The target is a YopX protein domain-containing protein from Lactobacillaceae, with the sequence: MNYRNGRKINVGDILWAKAARWIVTDNYQMRLIGKEMEFTQTILPAFVEYVGNVHENPELLEADK

The starting binder is a nanobody, numbered sequentially along its chain: QVQLVESGGGLVQVGGSLRLSCVVSGSISSILLTGWYRQAPGKRREMVADIYTSGTTYYAGSVKGRFTISRDNAKKTSYLQMNNVKPEDTGVYYCRLVGSGTYWGQGTQVTVSS

A model of the two together, with the target as the first chain:
């Protein structure tokens, strides 16, 4: 599964989609970055944008909107 | 309620070794990874190492080959083995957990003396 630019989608990537940030999970779904409930959706590679990963970009996990 | 408690910090001589522990208490069902960050005075907090529940690891370039992250699922504990420590390793080490939210510990001081 690859982004539009051909880069491989990896577990721990942080995505921008549907006006929100999401984390790529072990089962290659995207989990909404949030506090109260786990909300996951299918990754549609053509409609997601890589914005960072949980290792190098911990600030993207803050719910600062 | 999830809490992370770090331990094992202290004074260590250059070239020495130290093992940090992070115990997760409380109930959390969707852990993605645990990891370690550090912050020296006047610097931003930086990633040291992360480990996924799958066992996959990721290290900062500055610690690769010297530090080893591991976890014990039964004890809900992660470890950071610090070998061949250098003065630049001095700082407050924070445990982090990413799951349904992001959780941080209070930090443990590591001071490398020459």
């Amino acid at each position: 599964m690859n982004y539009r630019n051909g880069r491989k989608i990896n577990v721990g990537d942080i995505l921008w989609a549907k006006a929100a940030r999401w984390i790529v999970t072990d089962n290659y779904q995207m989990r909404l970055i949030g506090k109260e409930m786990e909300f996951t959706q299918t990754i549609l590679p053509a409609f997601v944008e890589y914005v960072g990963n949980v290792h190098e970009n911990p600030e993207l996990l803050e719910a600062d909107k | 309620q999830v809490q992370l408690v770090e331990s094992g910090g202290g004074l260590v001589q250059v070239g020495g070794s130290l093992r940090l522990s992070c115990v997760v208490s409380g109930s959390i069902s969707s852990i993605l990874l645990t990891g370690w960050y550090r912050q020296a005075p006047g610097k931003r907090r930086e990633m040291v190492a992360d480990i996924y529940t799958s066992g996959t690891t990721y290290y900062a370039g500055s610690v690769k080959g010297r530090f080893t992250i591991s976890r014990d699922n039964a004890k809900k504990t992660s470890y950071l083995q610090m070998n061949n420590v250098k003065p630049e390793d001095t700082g407050v080490y924070y445990c982090r957990l990413v799951g349904s939210g992001t959780y941080w510990g209070q930090g443990t001081q590591v001071t490398v003396s020459s």

All structures and outcomes described here come from computation, and none was measured experimentally.

The first round tests Y58→H in the binder's CDR2, where the tyrosine rests against target H55. The mutation is predicted to be a regression from the baseline, here the starting design. The variant cannot be placed reliably on the target. A smaller, more polar ring may cover H55 less well, and the tyrosine stays.

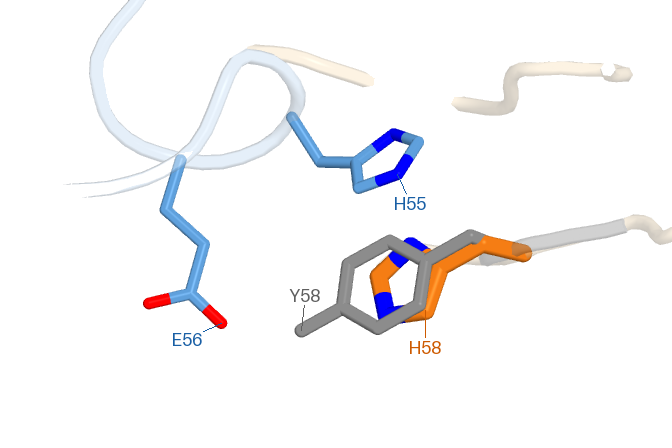
Y58→H laid onto the earlier design's pose near target H55 and E56, with the old side chain gray, the new one orange and target residues blue. Here and below, any dashes link polar atoms that lie close in one sampled model; a bond that most other predictions lack is treated as absent in the text.

Round 2 introduces G99→Y in CDR3, where the glycine backbone hydrogen-bonds to target R31. With this mutation, the target is expected to find the nanobody a tighter partner, and the variant becomes the baseline. The backbone bond persists, while binder Y37 loses its bond to the backbone of target V54. Binder S100 now lies against target R31 and forms a backbone-to-backbone bond with G34, and binder T102 reaches target L61. Since the new contacts belong to neighbours, replacing the flexible glycine may help by settling the loop.

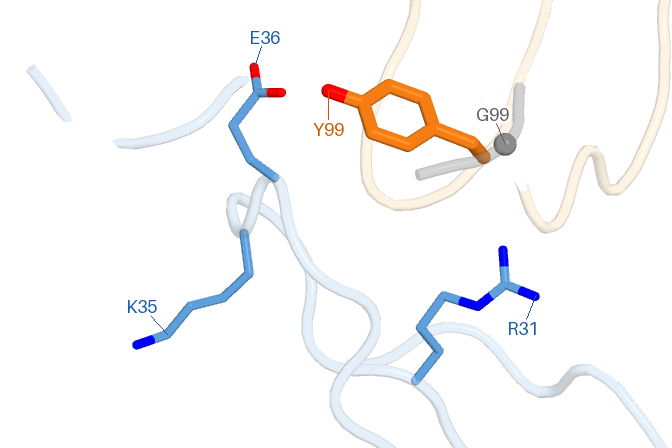
G99→Y with target R31, K35 and E36.

Round 3 makes V98→L, at a CDR3 valine that contacts target L61. The predicted change in binding is a decrease, so valine is retained. Leucine reaches target I23 and V54 as well as L61, but binder Y52 loses its bond to the backbone of target V11, and binder S100 leaves target R31. The larger side chain may nudge the loops out of position, offsetting its wider hydrophobic contact.

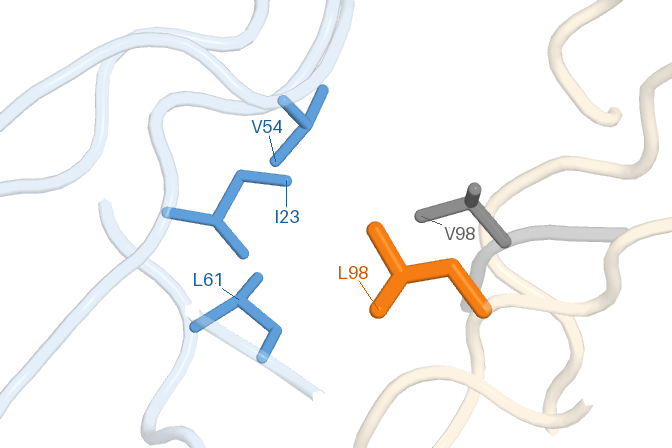
V98→L with target I23, V54 and L61.

Round 4 combines Y52→W/Y58→F/T102→A. In the baseline, binder Y52 lies against target V11 and H55, hydrogen-bonding to H55 and the V11 backbone, while binder Y58 touches target H55 and binder T102 touches L61. Together the mutations plausibly improve binding in the model, and all three are carried forward. W52 gives up the hydrogen bonds and spreads over target V11, G12, I23, T25, D26 and V54. Binder F58 covers target V11 and H55, and A102 still meets L61. Broad aromatic packing on this partly hydrophobic surface is an attractive explanation, although no single mutation can be credited.

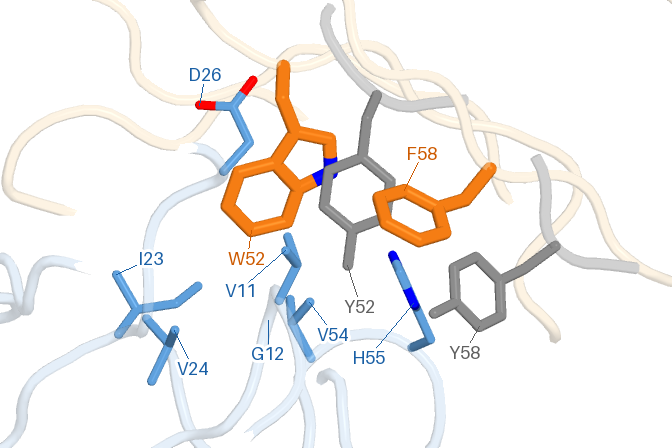
Y52→W and Y58→F with target V11, G12, I23, V24, D26, V54 and H55.

Round 5 tests T53→S, at a CDR2 threonine that only grazes target D26. Applied to this binder, the mutation is predicted to be roughly neutral and is not adopted. Serine is equally peripheral, which suggests that the threonine methyl group contributes little.

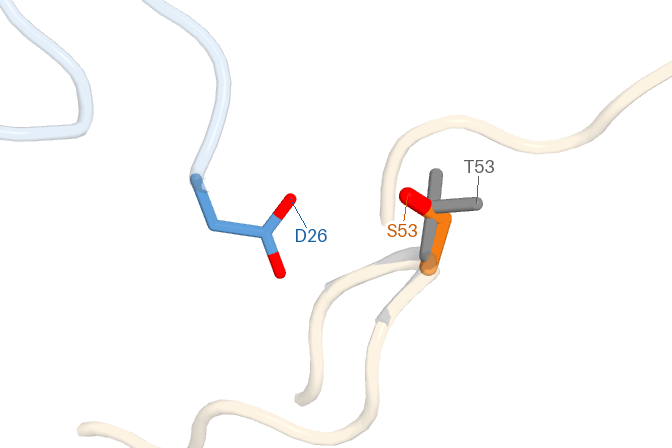
T53→S with target D26.

Round 6 makes S30→M in CDR1. The serine bonds to target R31 through its backbone, and to R31 and E38 through its hydroxyl. According to the prediction, the variant binds much as the baseline does, and serine stays. Methionine keeps only the backbone bond, so the hydroxyl bonds appear dispensable, perhaps because water can replace them.

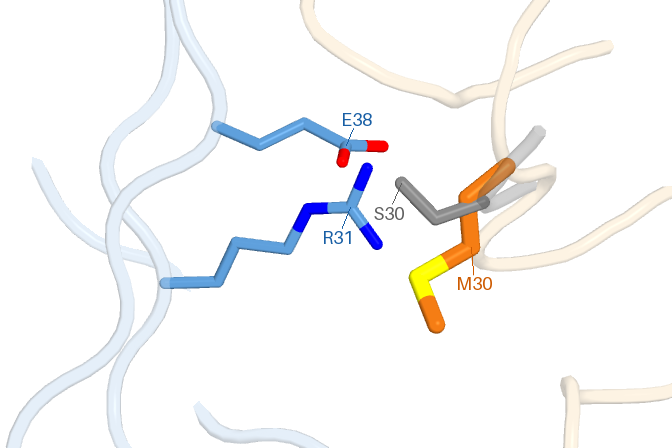
S30→M with target R31 and E38.

In round 7, L32→E replaces a CDR1 leucine lying against target I23, T25 and R31. The computed result is essentially no change from the baseline, which is kept. Glutamate finds no stable contact, and the pose shifts. Binder S30 loses its bonds to target R31 and E38, while binder W52 gains contact with target H55 and the backbones of binder T53 and T56 bond to target D26. Gains in CDR2 may therefore be compensating for losses in CDR1.

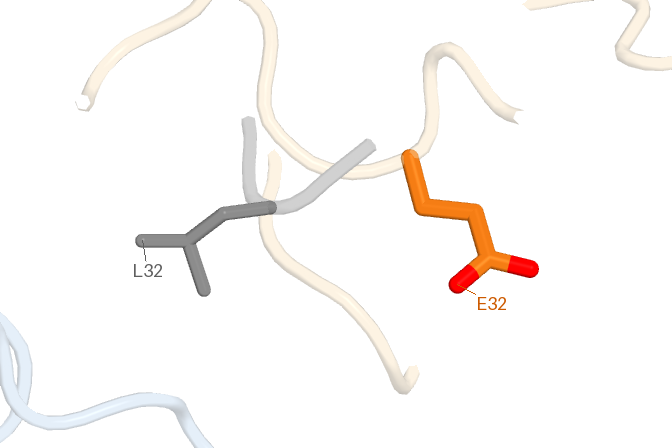
L32→E, with the old binder laid onto the new pose and no target residue close enough to be drawn.

Round 8 introduces S54→T in CDR2, where the serine bonds to target D26 through both backbone and side chain. The target is expected to find this variant a largely unchanged partner, and it is set aside. Threonine preserves both kinds of bond and adds packing against D26, while binder W104 loses contact with target P58. The extra methyl group seems to bring no net benefit.

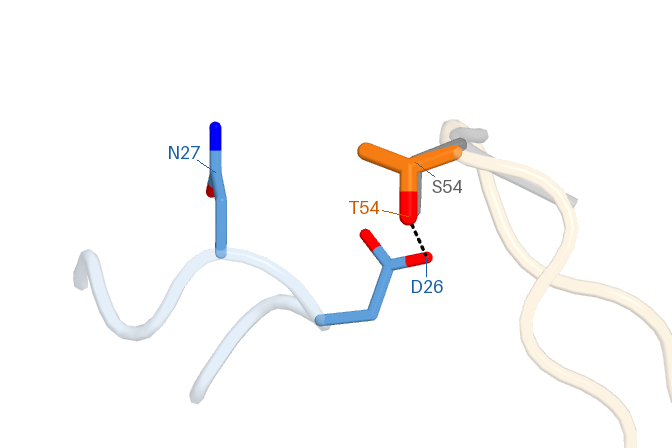
S54→T with target D26 and N27.

Round 9 combines D50→S/F58→L/A102→D. Binder D50 lies against target H55 and hydrogen-bonds to it, binder F58 covers target V11 and H55, and binder A102 touches target L61. Predicted binding decreases, and none of the mutations is kept. S50 and L58 hardly reach their former partners, although D102 still contacts L61. The binder also loses the salt bridge from R96 to target E62, along with the bonds from Y37 to target V54 and from S100 to target G34. Poorer coverage of H55 and a charge beside L61 could each contribute, but this round cannot separate them.

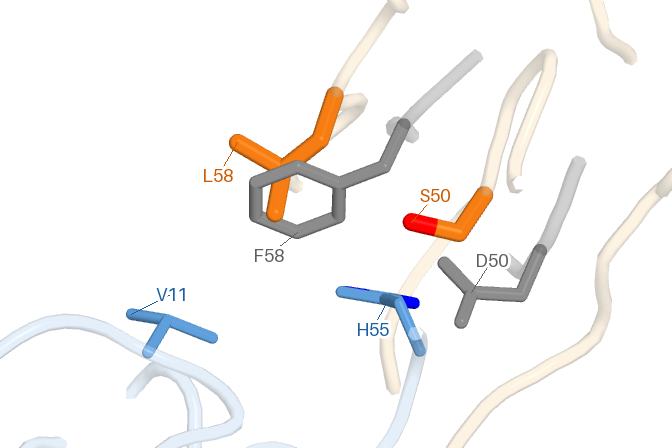
F58→L and D50→S with target V11 and H55.

Round 10 tests I31→D, at a CDR1 isoleucine in marginal contact with target R31. The model suggests much weaker binding, so isoleucine remains. Aspartate forms no salt bridge with the arginine and is just as marginal. Binder S30 loses its bonds to target R31 and binder T56 its packing on target D26, while binder Y99 gains contact with target E38. These changes do not readily explain so large an effect; the isoleucine may support the shape of its own loop.

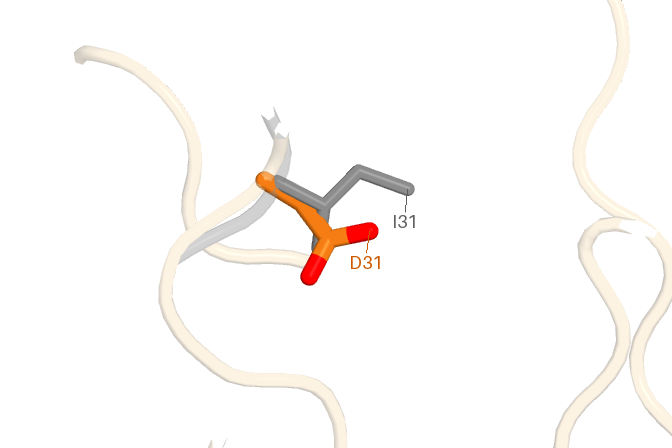
I31→D, with no target residue close enough to be drawn.

Round 11 makes D50→Q, replacing the CDR2 aspartate that contacts and hydrogen-bonds to target H55. The mutation is predicted to be strongly detrimental and is discarded. No dependable pose emerges. Together with the weak contact made by serine in round 9, this suggests that the histidine is best met by the particular reach and negative charge of aspartate.

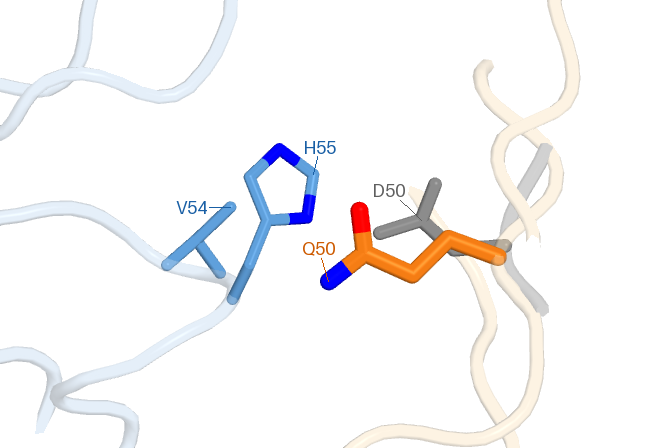
D50→Q with target V54 and H55.

Round 12 examines S54→N, again at the binder serine whose backbone and hydroxyl bond to target D26. According to the prediction, the variant binds about as well as the baseline, which stands. Asparagine keeps the backbone bond and rests against D26 without a side-chain bond. The backbone interaction is common to serine, threonine and asparagine, and is probably the more important one.

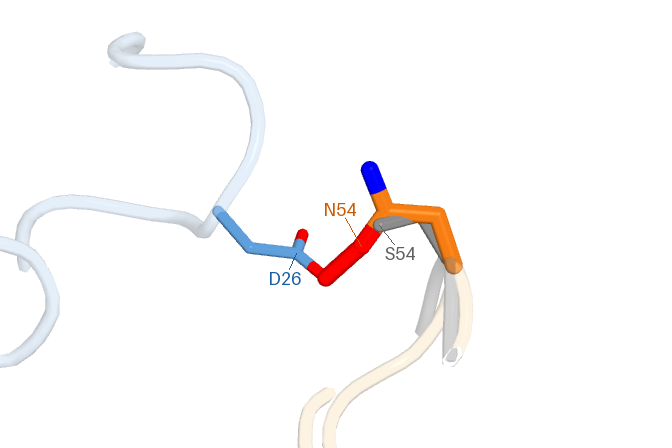
S54→N with target D26.

Round 13 introduces S100→M in CDR3, where the serine shares a backbone-to-backbone bond with target G34. The computed outcome is an improvement, and this variant becomes the baseline. Methionine preserves the bond and extends across target E36, M37 and E38, while binder R44 gains a salt bridge to target E59. A long, flexible, nonpolar side chain probably suits this stretch because it can lie along both the target methionine and the aliphatic portions of the glutamates.

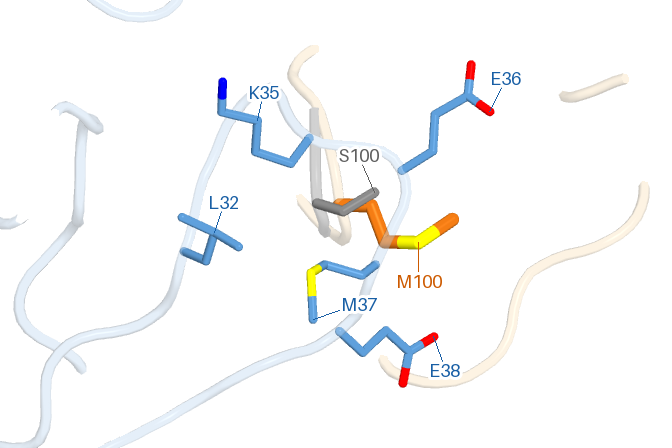
S100→M with target L32, K35, E36, M37 and E38.

Round 14 tests S30→N, at the binder serine that hydrogen-bonds to target R31 and E38. The target is expected to hold this variant about as tightly as the baseline, and serine is kept. Asparagine retains the backbone bond to R31 and both touches and bonds to E38. As with methionine, the result suggests some freedom of side chain while the backbone stays engaged.

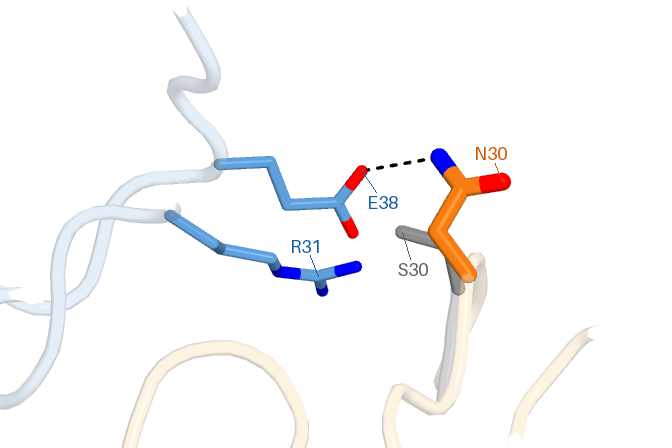
S30→N with target R31 and E38.

In round 15, G101→L replaces a CDR3 glycine that just brushes target G34. The predicted change in binding is negligible, and the mutation is not taken forward. Leucine lies against target G34, K35 and E36, but the salt bridge from binder R44 to target E59 disappears. Hydrophobic bulk may have little to gain on this charged loop.

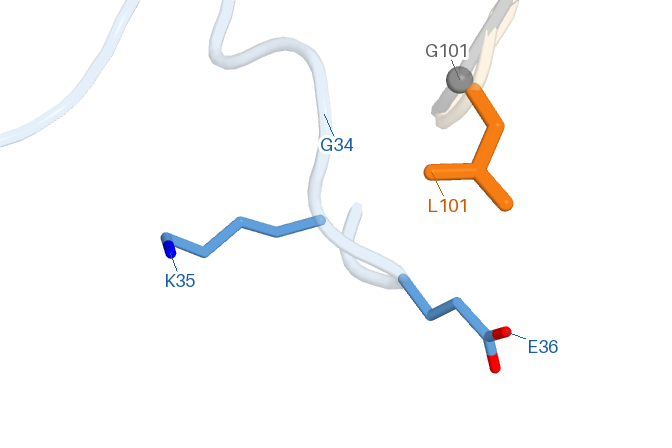
G101→L with target G34, K35 and E36.

Round 16 tests A102→D alone, at the binder alanine touching target L61. The modelled variant plausibly binds less well, so alanine stays. Aspartate still contacts L61, but binder Y37 loses its interactions with target V54 and P58, and binder R44 its salt bridge to target E59. New contacts from binder R96 to target V54 and from binder V98 to L61 apparently do not compensate. A carboxylate is probably ill suited beside a leucine and near the target's acidic E59 and E62, which could also account for part of the loss in round 9.

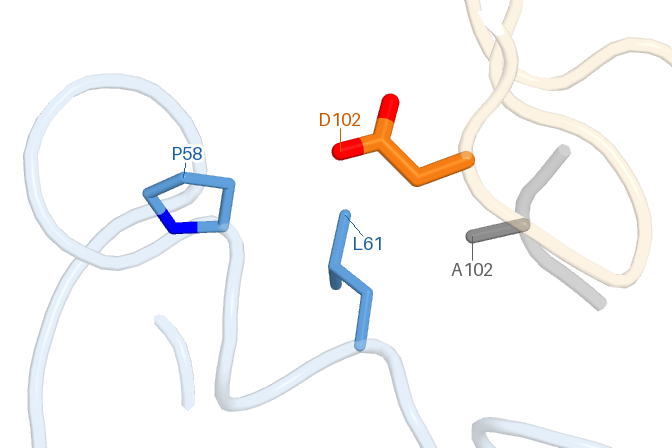
A102→D with target P58 and L61.

Round 17 combines S30→D/W52→M/R96→I. Binder S30 bonds to target R31 and E38, and W52 covers target V11, G12, I23, T25, D26 and V54. Binder R96 bonds to the backbone of target P58 and forms a salt bridge with E62. The set is predicted to be highly detrimental and is rejected. The model yields no trustworthy pose. Removing the broad ring, removing the salt bridge and placing an acid near target E38 are all possible causes, and their shares are unknown.

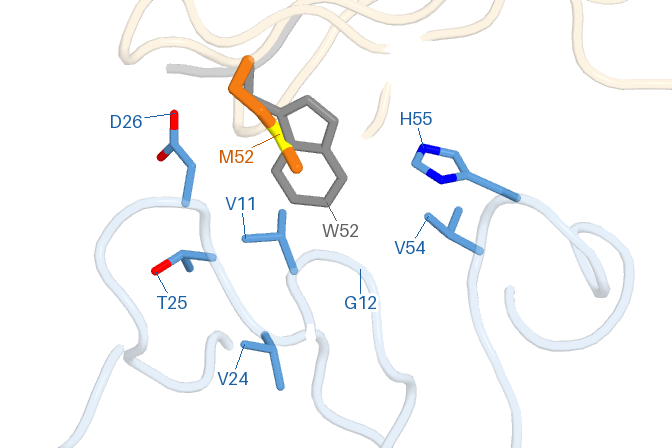
W52→M laid onto the earlier design's pose, with target V11, G12, V24, T25, D26, V54 and H55.

Round 18 makes W52→R, replacing the binder tryptophan that spans the surface around target V11, I23 and V54. According to the prediction, the variant binds far worse than the baseline, and tryptophan is retained. Its position on the target is left unresolved. Although arginine might in principle pair with target D26, this site seems to favor a flat aromatic surface, which tyrosine and tryptophan both provide.

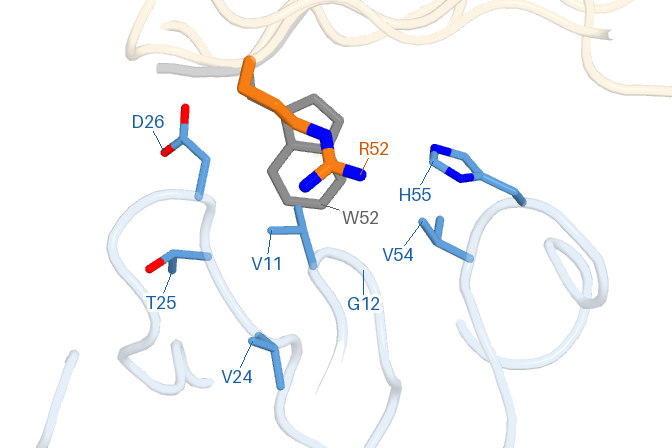
W52→R laid onto the earlier design's pose, with target V11, G12, V24, T25, D26, V54 and H55.

Round 19 introduces G101→S, at the binder glycine that lightly touches target G34. The prediction is an improvement on the baseline, and the mutation is adopted. Serine itself only skims target G34 and K65. Binder Y99, however, now lies against target E38 and hydrogen-bonds to it, while binder S30 loses its side-chain bond to target R31. The benefit may be indirect, with a small polar residue favoring a loop shape that leucine does not, but the contacts leave this uncertain.

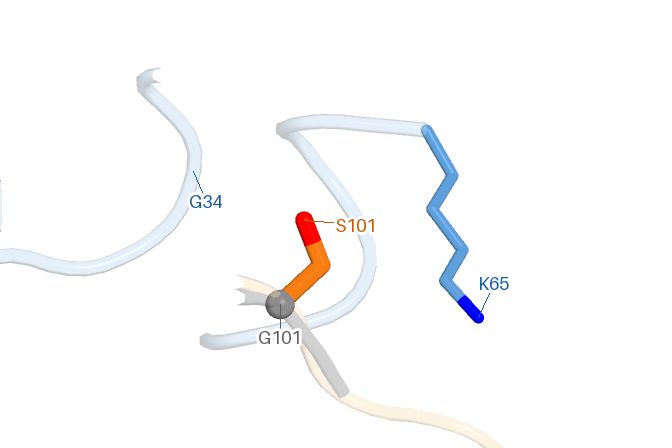
G101→S with target G34 and K65.

The best design overall carries Y52→W/Y58→F/G99→Y/S100→M/G101→S/T102→A. It is predicted to bind far better than the starting nanobody, with moderate confidence in the modelled interface. Its sequence is: QVQLVESGGGLVQVGGSLRLSCVVSGSISSILLTGWYRQAPGKRREMVADIWTSGTTFYAGSVKGRFTISRDNAKKTSYLQMNNVKPEDTGVYYCRLVYMSAYWGQGTQVTVSS

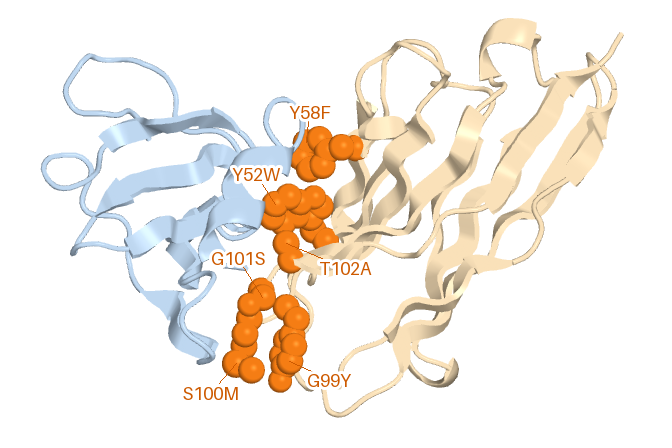
The whole final complex, with the target pale blue, the binder pale orange and the side chains that differ from the start shown as orange spheres.

Taken together, the predictions favor aromatic cover of the target surface around V11, I23, V54 and H55. Binder position 52 is best served by tryptophan, accompanied by phenylalanine at 58, while aspartate at 50 supplies the hydrogen bond to target H55. In CDR3, they favor tyrosine at 99, methionine at 100 and serine at 101, which leave the backbone bonded to target R31 and G34 and bring side chains onto target E36 to E38. Near the target's helical residues P58 to E62, the preferred design has a small, uncharged residue at binder position 102 and retains Y37, R96 and W104, although these last three are not tested individually.

Binder positions 30, 53 and 54 tolerate the single substitutions examined, with the backbone bonds from 30 to target R31 and from 54 to target D26 preserved. The predictions argue against aspartate at binder positions 31 and 102, glutamine at 50, arginine at 52, histidine at 58 and enlarging V98 to leucine. Added contact alone is a poor guide: bulk is favored where it fits the target surface and leaves the neighbouring loops well placed.